Tuning a nanobody against a MYC/MYB N-terminal domain

The starting design was a 120-residue nanobody directed at a transcription factor MYC/MYB N-terminal domain-containing protein from Selaginella moellendorffii. Its CDR3 ran along a target strand, while CDR1 and CDR2 rested against neighboring helices. All structures and binding outcomes described here were computed, and none was measured by experiment.

Target sequence: MALQHKLTFLVDNSSLCCWTYAIVWQLSSADGQMILSWGDGYFSTNENSTQRNEAKQFDADQILRRKVLRELHDLCHPEEDYREVDHVTDQEWFYLLSMSWNFACGEGIPGRAFQFGQHIWICDTVKPINFQCARLELAKSAGIQTIVCVPTRNGVVELGSTEIVNECSRTLQDIRRYFEEEQQQQQSQ

Starting binder sequence: QVQLQESGGGLVQAGGSLRLSCAASGSIRKPLYSGWYRQAPGKEREQVAGILILFPPNYADSVKGRFTISRDNDTVYLQMNSLKPEDTAVYYCAASYVRGKHPFHIKQYWGQGTQVTVSS

Numbering is sequential along each chain and follows no antibody scheme. Binder I106 and Q108 formed backbone hydrogen bonds with target G41 and G39, respectively, and binder L52 and F55 lay against target L97. From the framework, binder Y37 reached target N102, while binder R45 and W110 met target S28. Each trial made one substitution in the parent, the best design up to that point.

Trial 1 made Y33F in CDR1, where the tyrosine grazed target M99 and S100. With this substitution, the target was predicted to find the binder a far looser partner. No reliable pose emerged. Phenylalanine lacks only the hydroxyl, which suggested a role for that group, although the contacts did not reveal one.

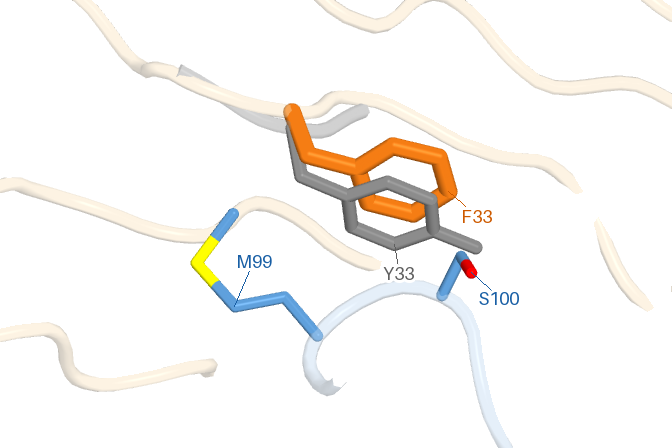
Y33F is shown with the old side chain in gray, the new one in orange, and target M99 and S100 in blue. Dashes in these pictures mark polar contacts in a single prediction; the text goes by what most predictions agree on, which may be fewer bonds.

Trial 2 made H102F in CDR3, replacing a histidine that lay against target Y42 and T45. The direction of predicted binding was sharply downward. The variant could not be placed with confidence. An aromatic ring alone apparently could not stand in for the smaller, polar imidazole.

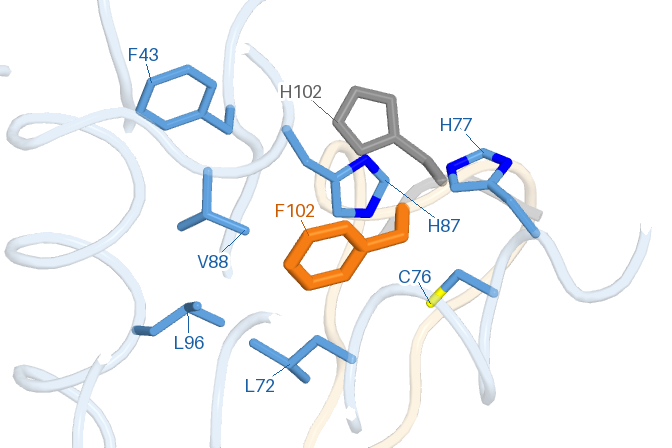
H102F is shown with target residues including F43, L72, H77 and L96.

Trial 3 made R29D in CDR1, where arginine formed a hydrogen bond to the backbone of target L75. The computed verdict was strongly unfavorable, and the pose became uncertain. Aspartate is shorter, opposite in charge and unable to donate that bond, and any of these differences could have mattered.

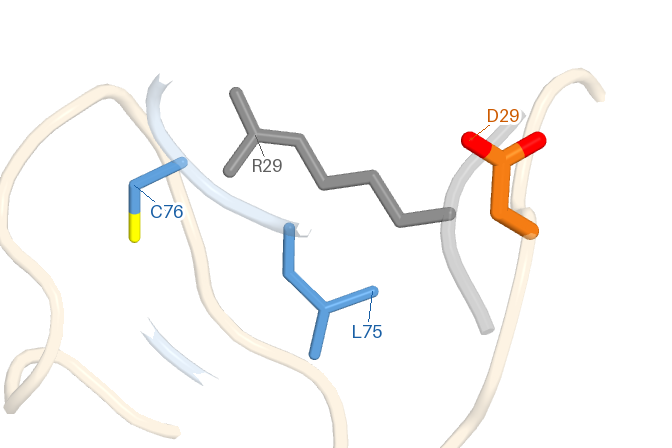
R29D is shown with target L75 and C76.

Trial 4 made L54A in CDR2, at a leucine touching target K67, V68 and E71. The modelled binder became a looser partner, with no dependable pose. A methyl group probably covered too little of this helix surface.

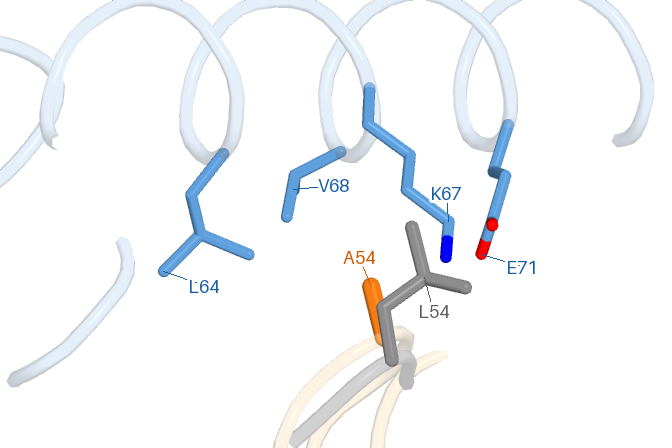
L54A is shown with target L64, K67, V68 and E71.

Trial 5 made K107S in CDR3, where lysine rested on target D40. Predicted binding moved downward. The new contacts were uncertain, but removing a long, positive side chain from beside an aspartate was a plausible cause.

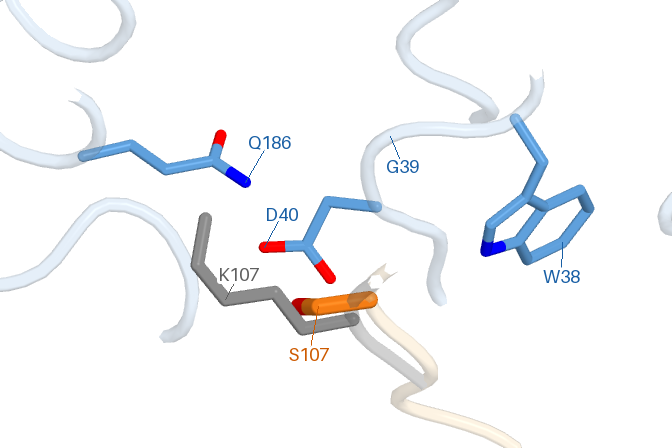
K107S is shown with target W38, G39, D40 and Q186.

Trial 6 made H102M, returning to the histidine beside target Y42 and T45. The verdict on predicted binding was strongly unfavorable, and no trustworthy pose resulted. Since flexible methionine fared like phenylalanine, the loop may have needed the polarity or particular shape of histidine.

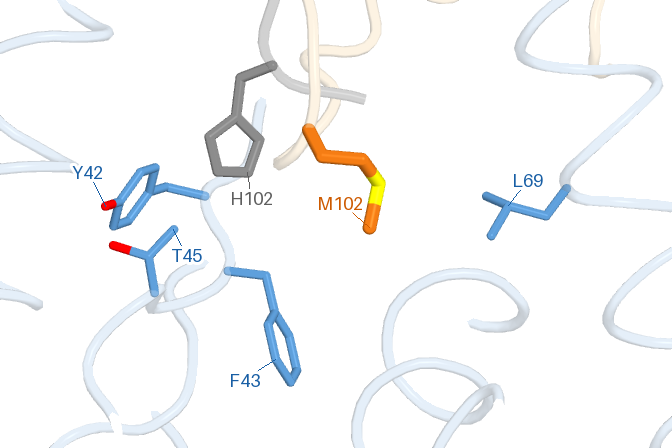
H102M is shown with target Y42, F43, T45 and L69.

Trial 7 made S96L at the base of CDR3, where serine lightly brushed target W38 and M99. The target was expected to find this variant a much looser partner. Its placement was unresolved, though leucine may have crowded a space suited to a small residue.

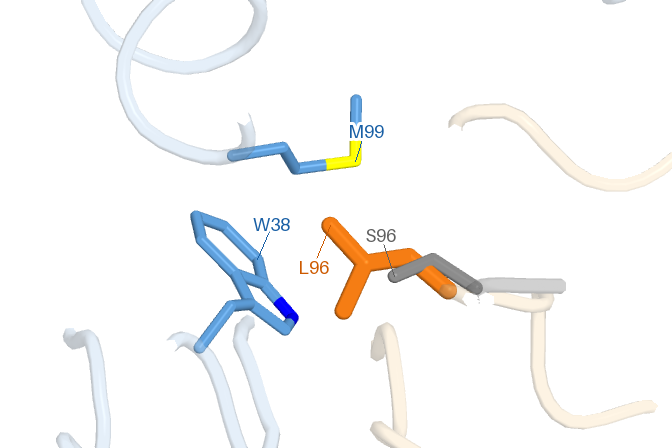
S96L, laid onto the parent's pose, is shown with target W38 and M99.

Trial 8 made I106W in CDR3. The isoleucine touched target W38 and M99, and its backbone formed hydrogen bonds with target W38 and G41. Predicted binding showed no clear movement, so the starting design remained the parent. Tryptophan reached target L72, Y95 and L96 as well, but the bond to G41 disappeared, and binder H102 left target Y42 and T45. Gains and losses may have cancelled.

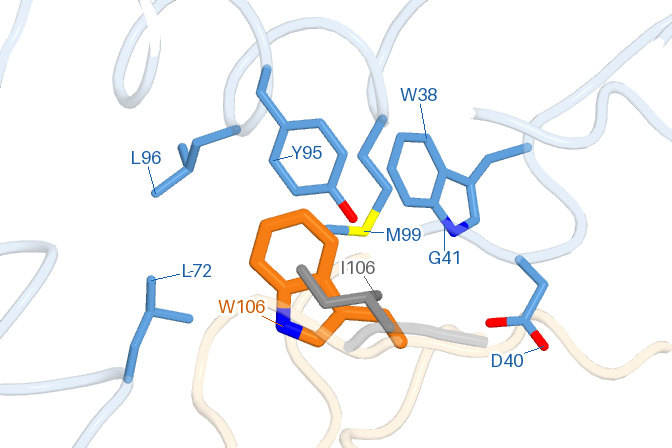
I106W is shown with target residues including W38, G41, L72, Y95, L96 and M99.

Trial 9 made R99K in CDR3, where arginine touched target Q4 and formed a salt bridge with target D40. The computed verdict was strongly unfavorable, and no reliable pose was found. Lysine preserves the charge, so the reach or hydrogen-bonding geometry of arginine probably mattered.

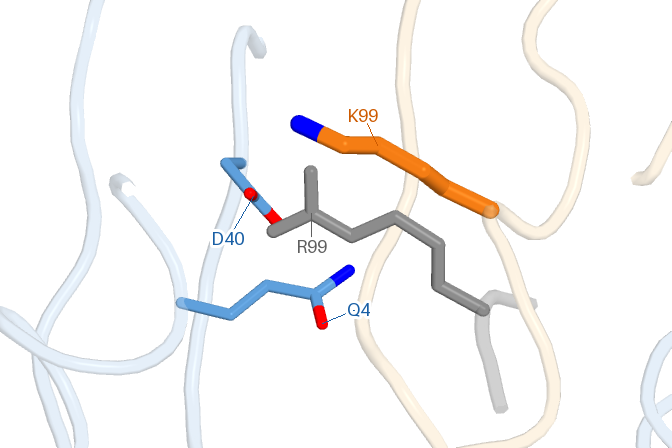
R99K is shown with target Q4 and D40.

Trial 10 made F104L in CDR3, at a ring seated among target F43, E92, Y95 and L96. The binder was predicted to become a far looser partner. Its pose was uncertain, but leucine, although hydrophobic, presumably could not replace a broad, flat ring among aromatic neighbors.

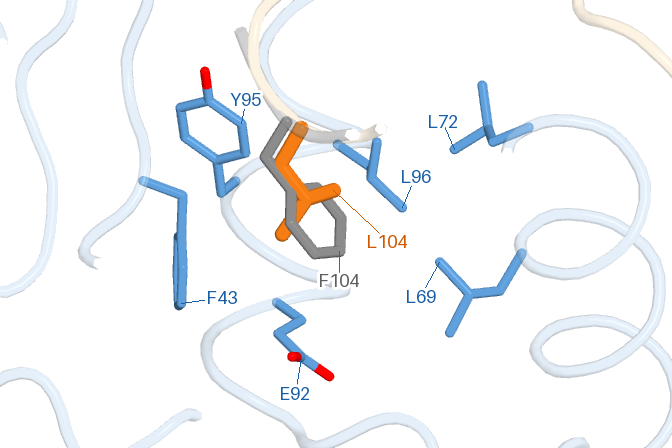
F104L is shown with target residues including F43, E92, Y95 and L96.

Trial 11 made P103Y in CDR3, where proline only skimmed target L72 and C76. The direction of predicted binding was sharply upward, and this variant became the parent. Tyrosine lay against target H73, C76 and H77, while binder Y33 settled onto target M99 and binder F104 onto target L72. The gain could have come from the new ring or from releasing proline's constraint on the backbone.

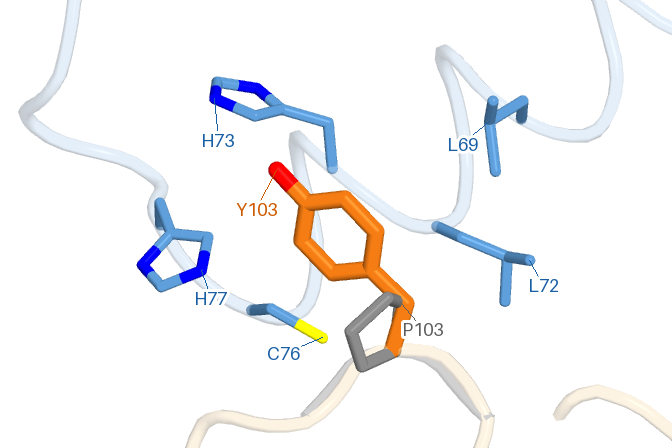
P103Y is shown with target L69, L72, H73, C76 and H77.

Trial 12 made I53L in CDR2, where the parent's isoleucine now touched target V68. The verdict on predicted binding was favorable, and I53L was carried forward with P103Y. Leucine kept that contact and added target L72 and W93. Moving the branch point outward probably fitted this hydrophobic patch better. Other contacts also rearranged: binder F104 gained a backbone hydrogen bond with target F43, while binder F55 left target L64.

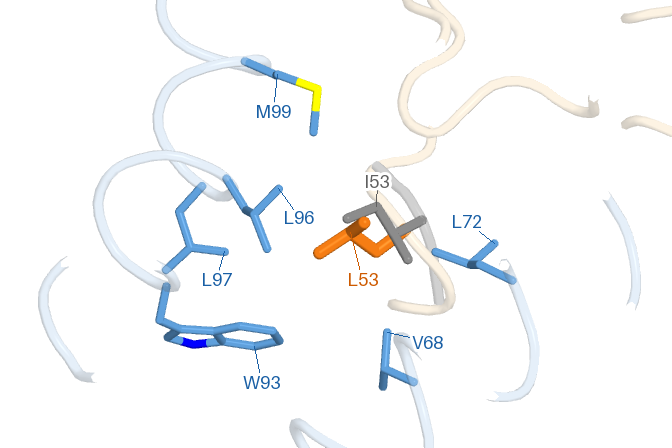
I53L is shown with target residues including V68, L72 and W93.

Trial 13 made L52F in CDR2, at a leucine lying on target L97, M99 and S100. The target was predicted to find this binder a far looser partner. Phenylalanine touched the same residues, but the pose shifted, separating binder L32 from target L72 and binder Y33 from target M99. Despite new CDR2 contacts with target K67 and E71, the larger ring seemed to unseat CDR1.

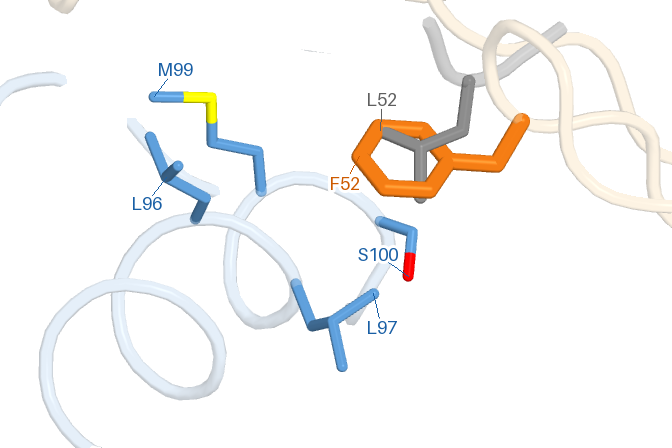
L52F is shown with target L96, L97, M99 and S100.

Trial 14 made K107I, again changing the lysine against target D40. Modelled binding moved steeply downward. Isoleucine made only glancing contact with target W38, G39 and D40, and binder L53 lost target W93. Together with the serine result, this suggested that the acidic site favored a long, positive side chain.

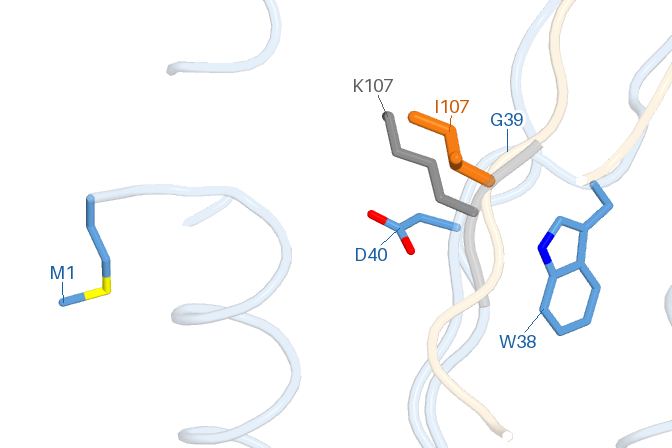
K107I is shown with target M1, W38, G39 and D40.

Trial 15 made R99L, at an arginine that in this parent formed a hydrogen bond to target Q4. The computed verdict was strongly unfavorable. Leucine scarcely reached Q4, and binder L52 and L53 each lost some packing. Neither lysine's charge nor leucine's hydrocarbon had sufficed, which pointed to the guanidinium group itself.

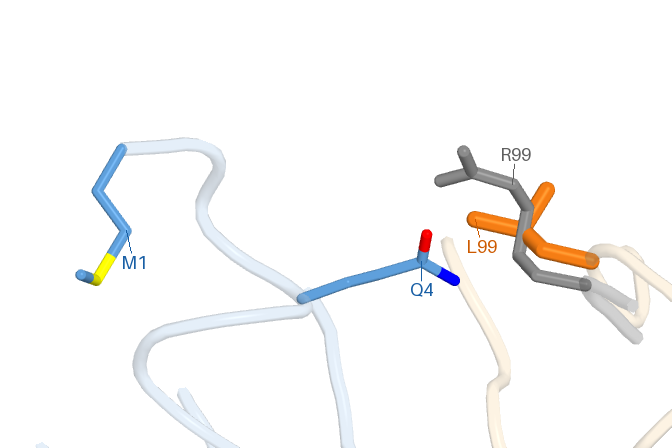
R99L is shown with target M1 and Q4.

Trial 16 made L54E, where the leucine now lay against target V68, E71 and L72. The binder was predicted to be a looser partner. Glutamate still touched V68 and E71, but brought its negative charge close to that of E71. Repulsion probably contributed, while the alanine result suggested that losing hydrophobic bulk was also costly.

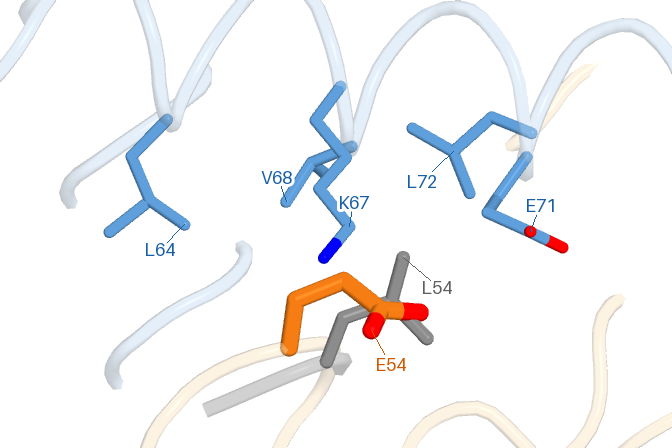
L54E is shown with target L64, K67, V68, E71 and L72.

Trial 17 made Q108S in CDR3, where glutamine touched target W38 and formed hydrogen bonds to the backbone of target W38 and G39. Predicted binding stayed about level, and the parent was retained. Serine preserved these bonds, so the length of glutamine appeared dispensable.

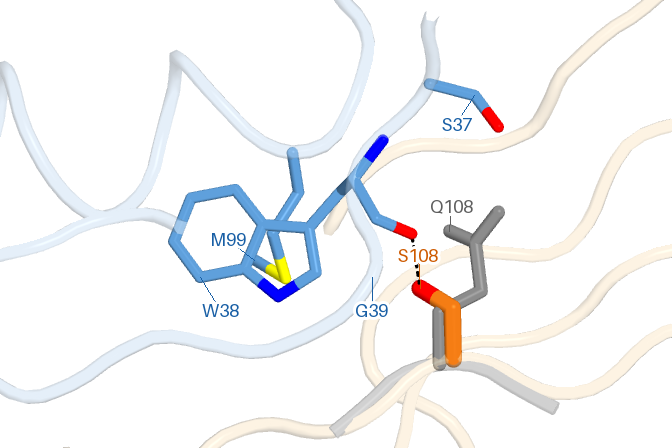
Q108S is shown with target S37, W38, G39 and M99.

Trial 18 made Y103A in CDR3. In the current parent, the tyrosine had moved to lie against target L69, V85 and L96. The computed verdict was neutral, and the parent was kept. Alanine only brushed target L72 and C76, so the ring's packing seemed to contribute little. The earlier gain may therefore have come mainly from removing proline, although alanine was tested only in the presence of I53L.

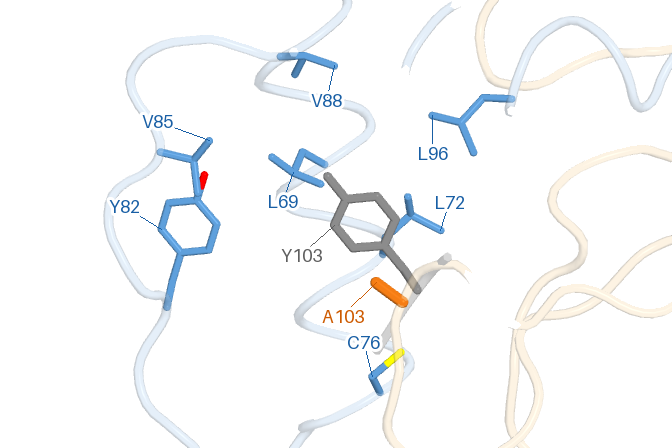
Y103A is shown with target residues including L69, L72, C76, V85 and L96.

The best design overall was I53L+P103Y. Its predicted binding was far better than that of the starting design, and its interface was modelled with confidence.

Final binder sequence: QVQLQESGGGLVQAGGSLRLSCAASGSIRKPLYSGWYRQAPGKEREQVAGILLLFPPNYADSVKGRFTISRDNDTVYLQMNSLKPEDTAVYYCAASYVRGKHYFHIKQYWGQGTQVTVSS

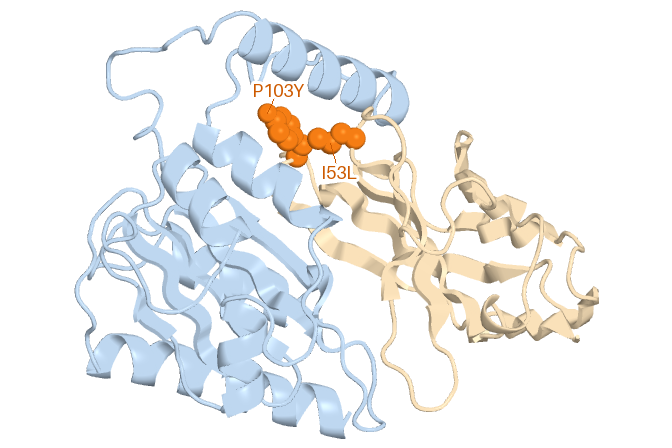
The final complex is shown with the target in pale blue, the binder in pale orange, and the side chains changed by I53L+P103Y as orange spheres.

The predictions favored a binder whose CDR3 paired with the target strand from W38 to F43 and set an aromatic ring, binder F104, against target F43 and Y95. They favored arginine at binder position 99 near target Q4, and lysine at 107 beside target D40. Binder position 103 accepted tyrosine or alanine, 106 accepted isoleucine or tryptophan, and 108 accepted glutamine or serine. Against the target helices, leucine was the best residue tried at each of binder positions 52, 53 and 54, suggesting a need for hydrophobic side chains of moderate size.

In the starting design, the predictions also favored keeping binder R29, Y33, H102 and the small S96. The binder features they argued against were proline at 103, added bulk at 52 or 96, a very small residue at 54, and negative charge at 29 or 54. Even the conservative Y33F, R99K and F104L carried large predicted costs, so these positions appeared to need a particular shape or hydrogen-bonding group as well as the general chemical class.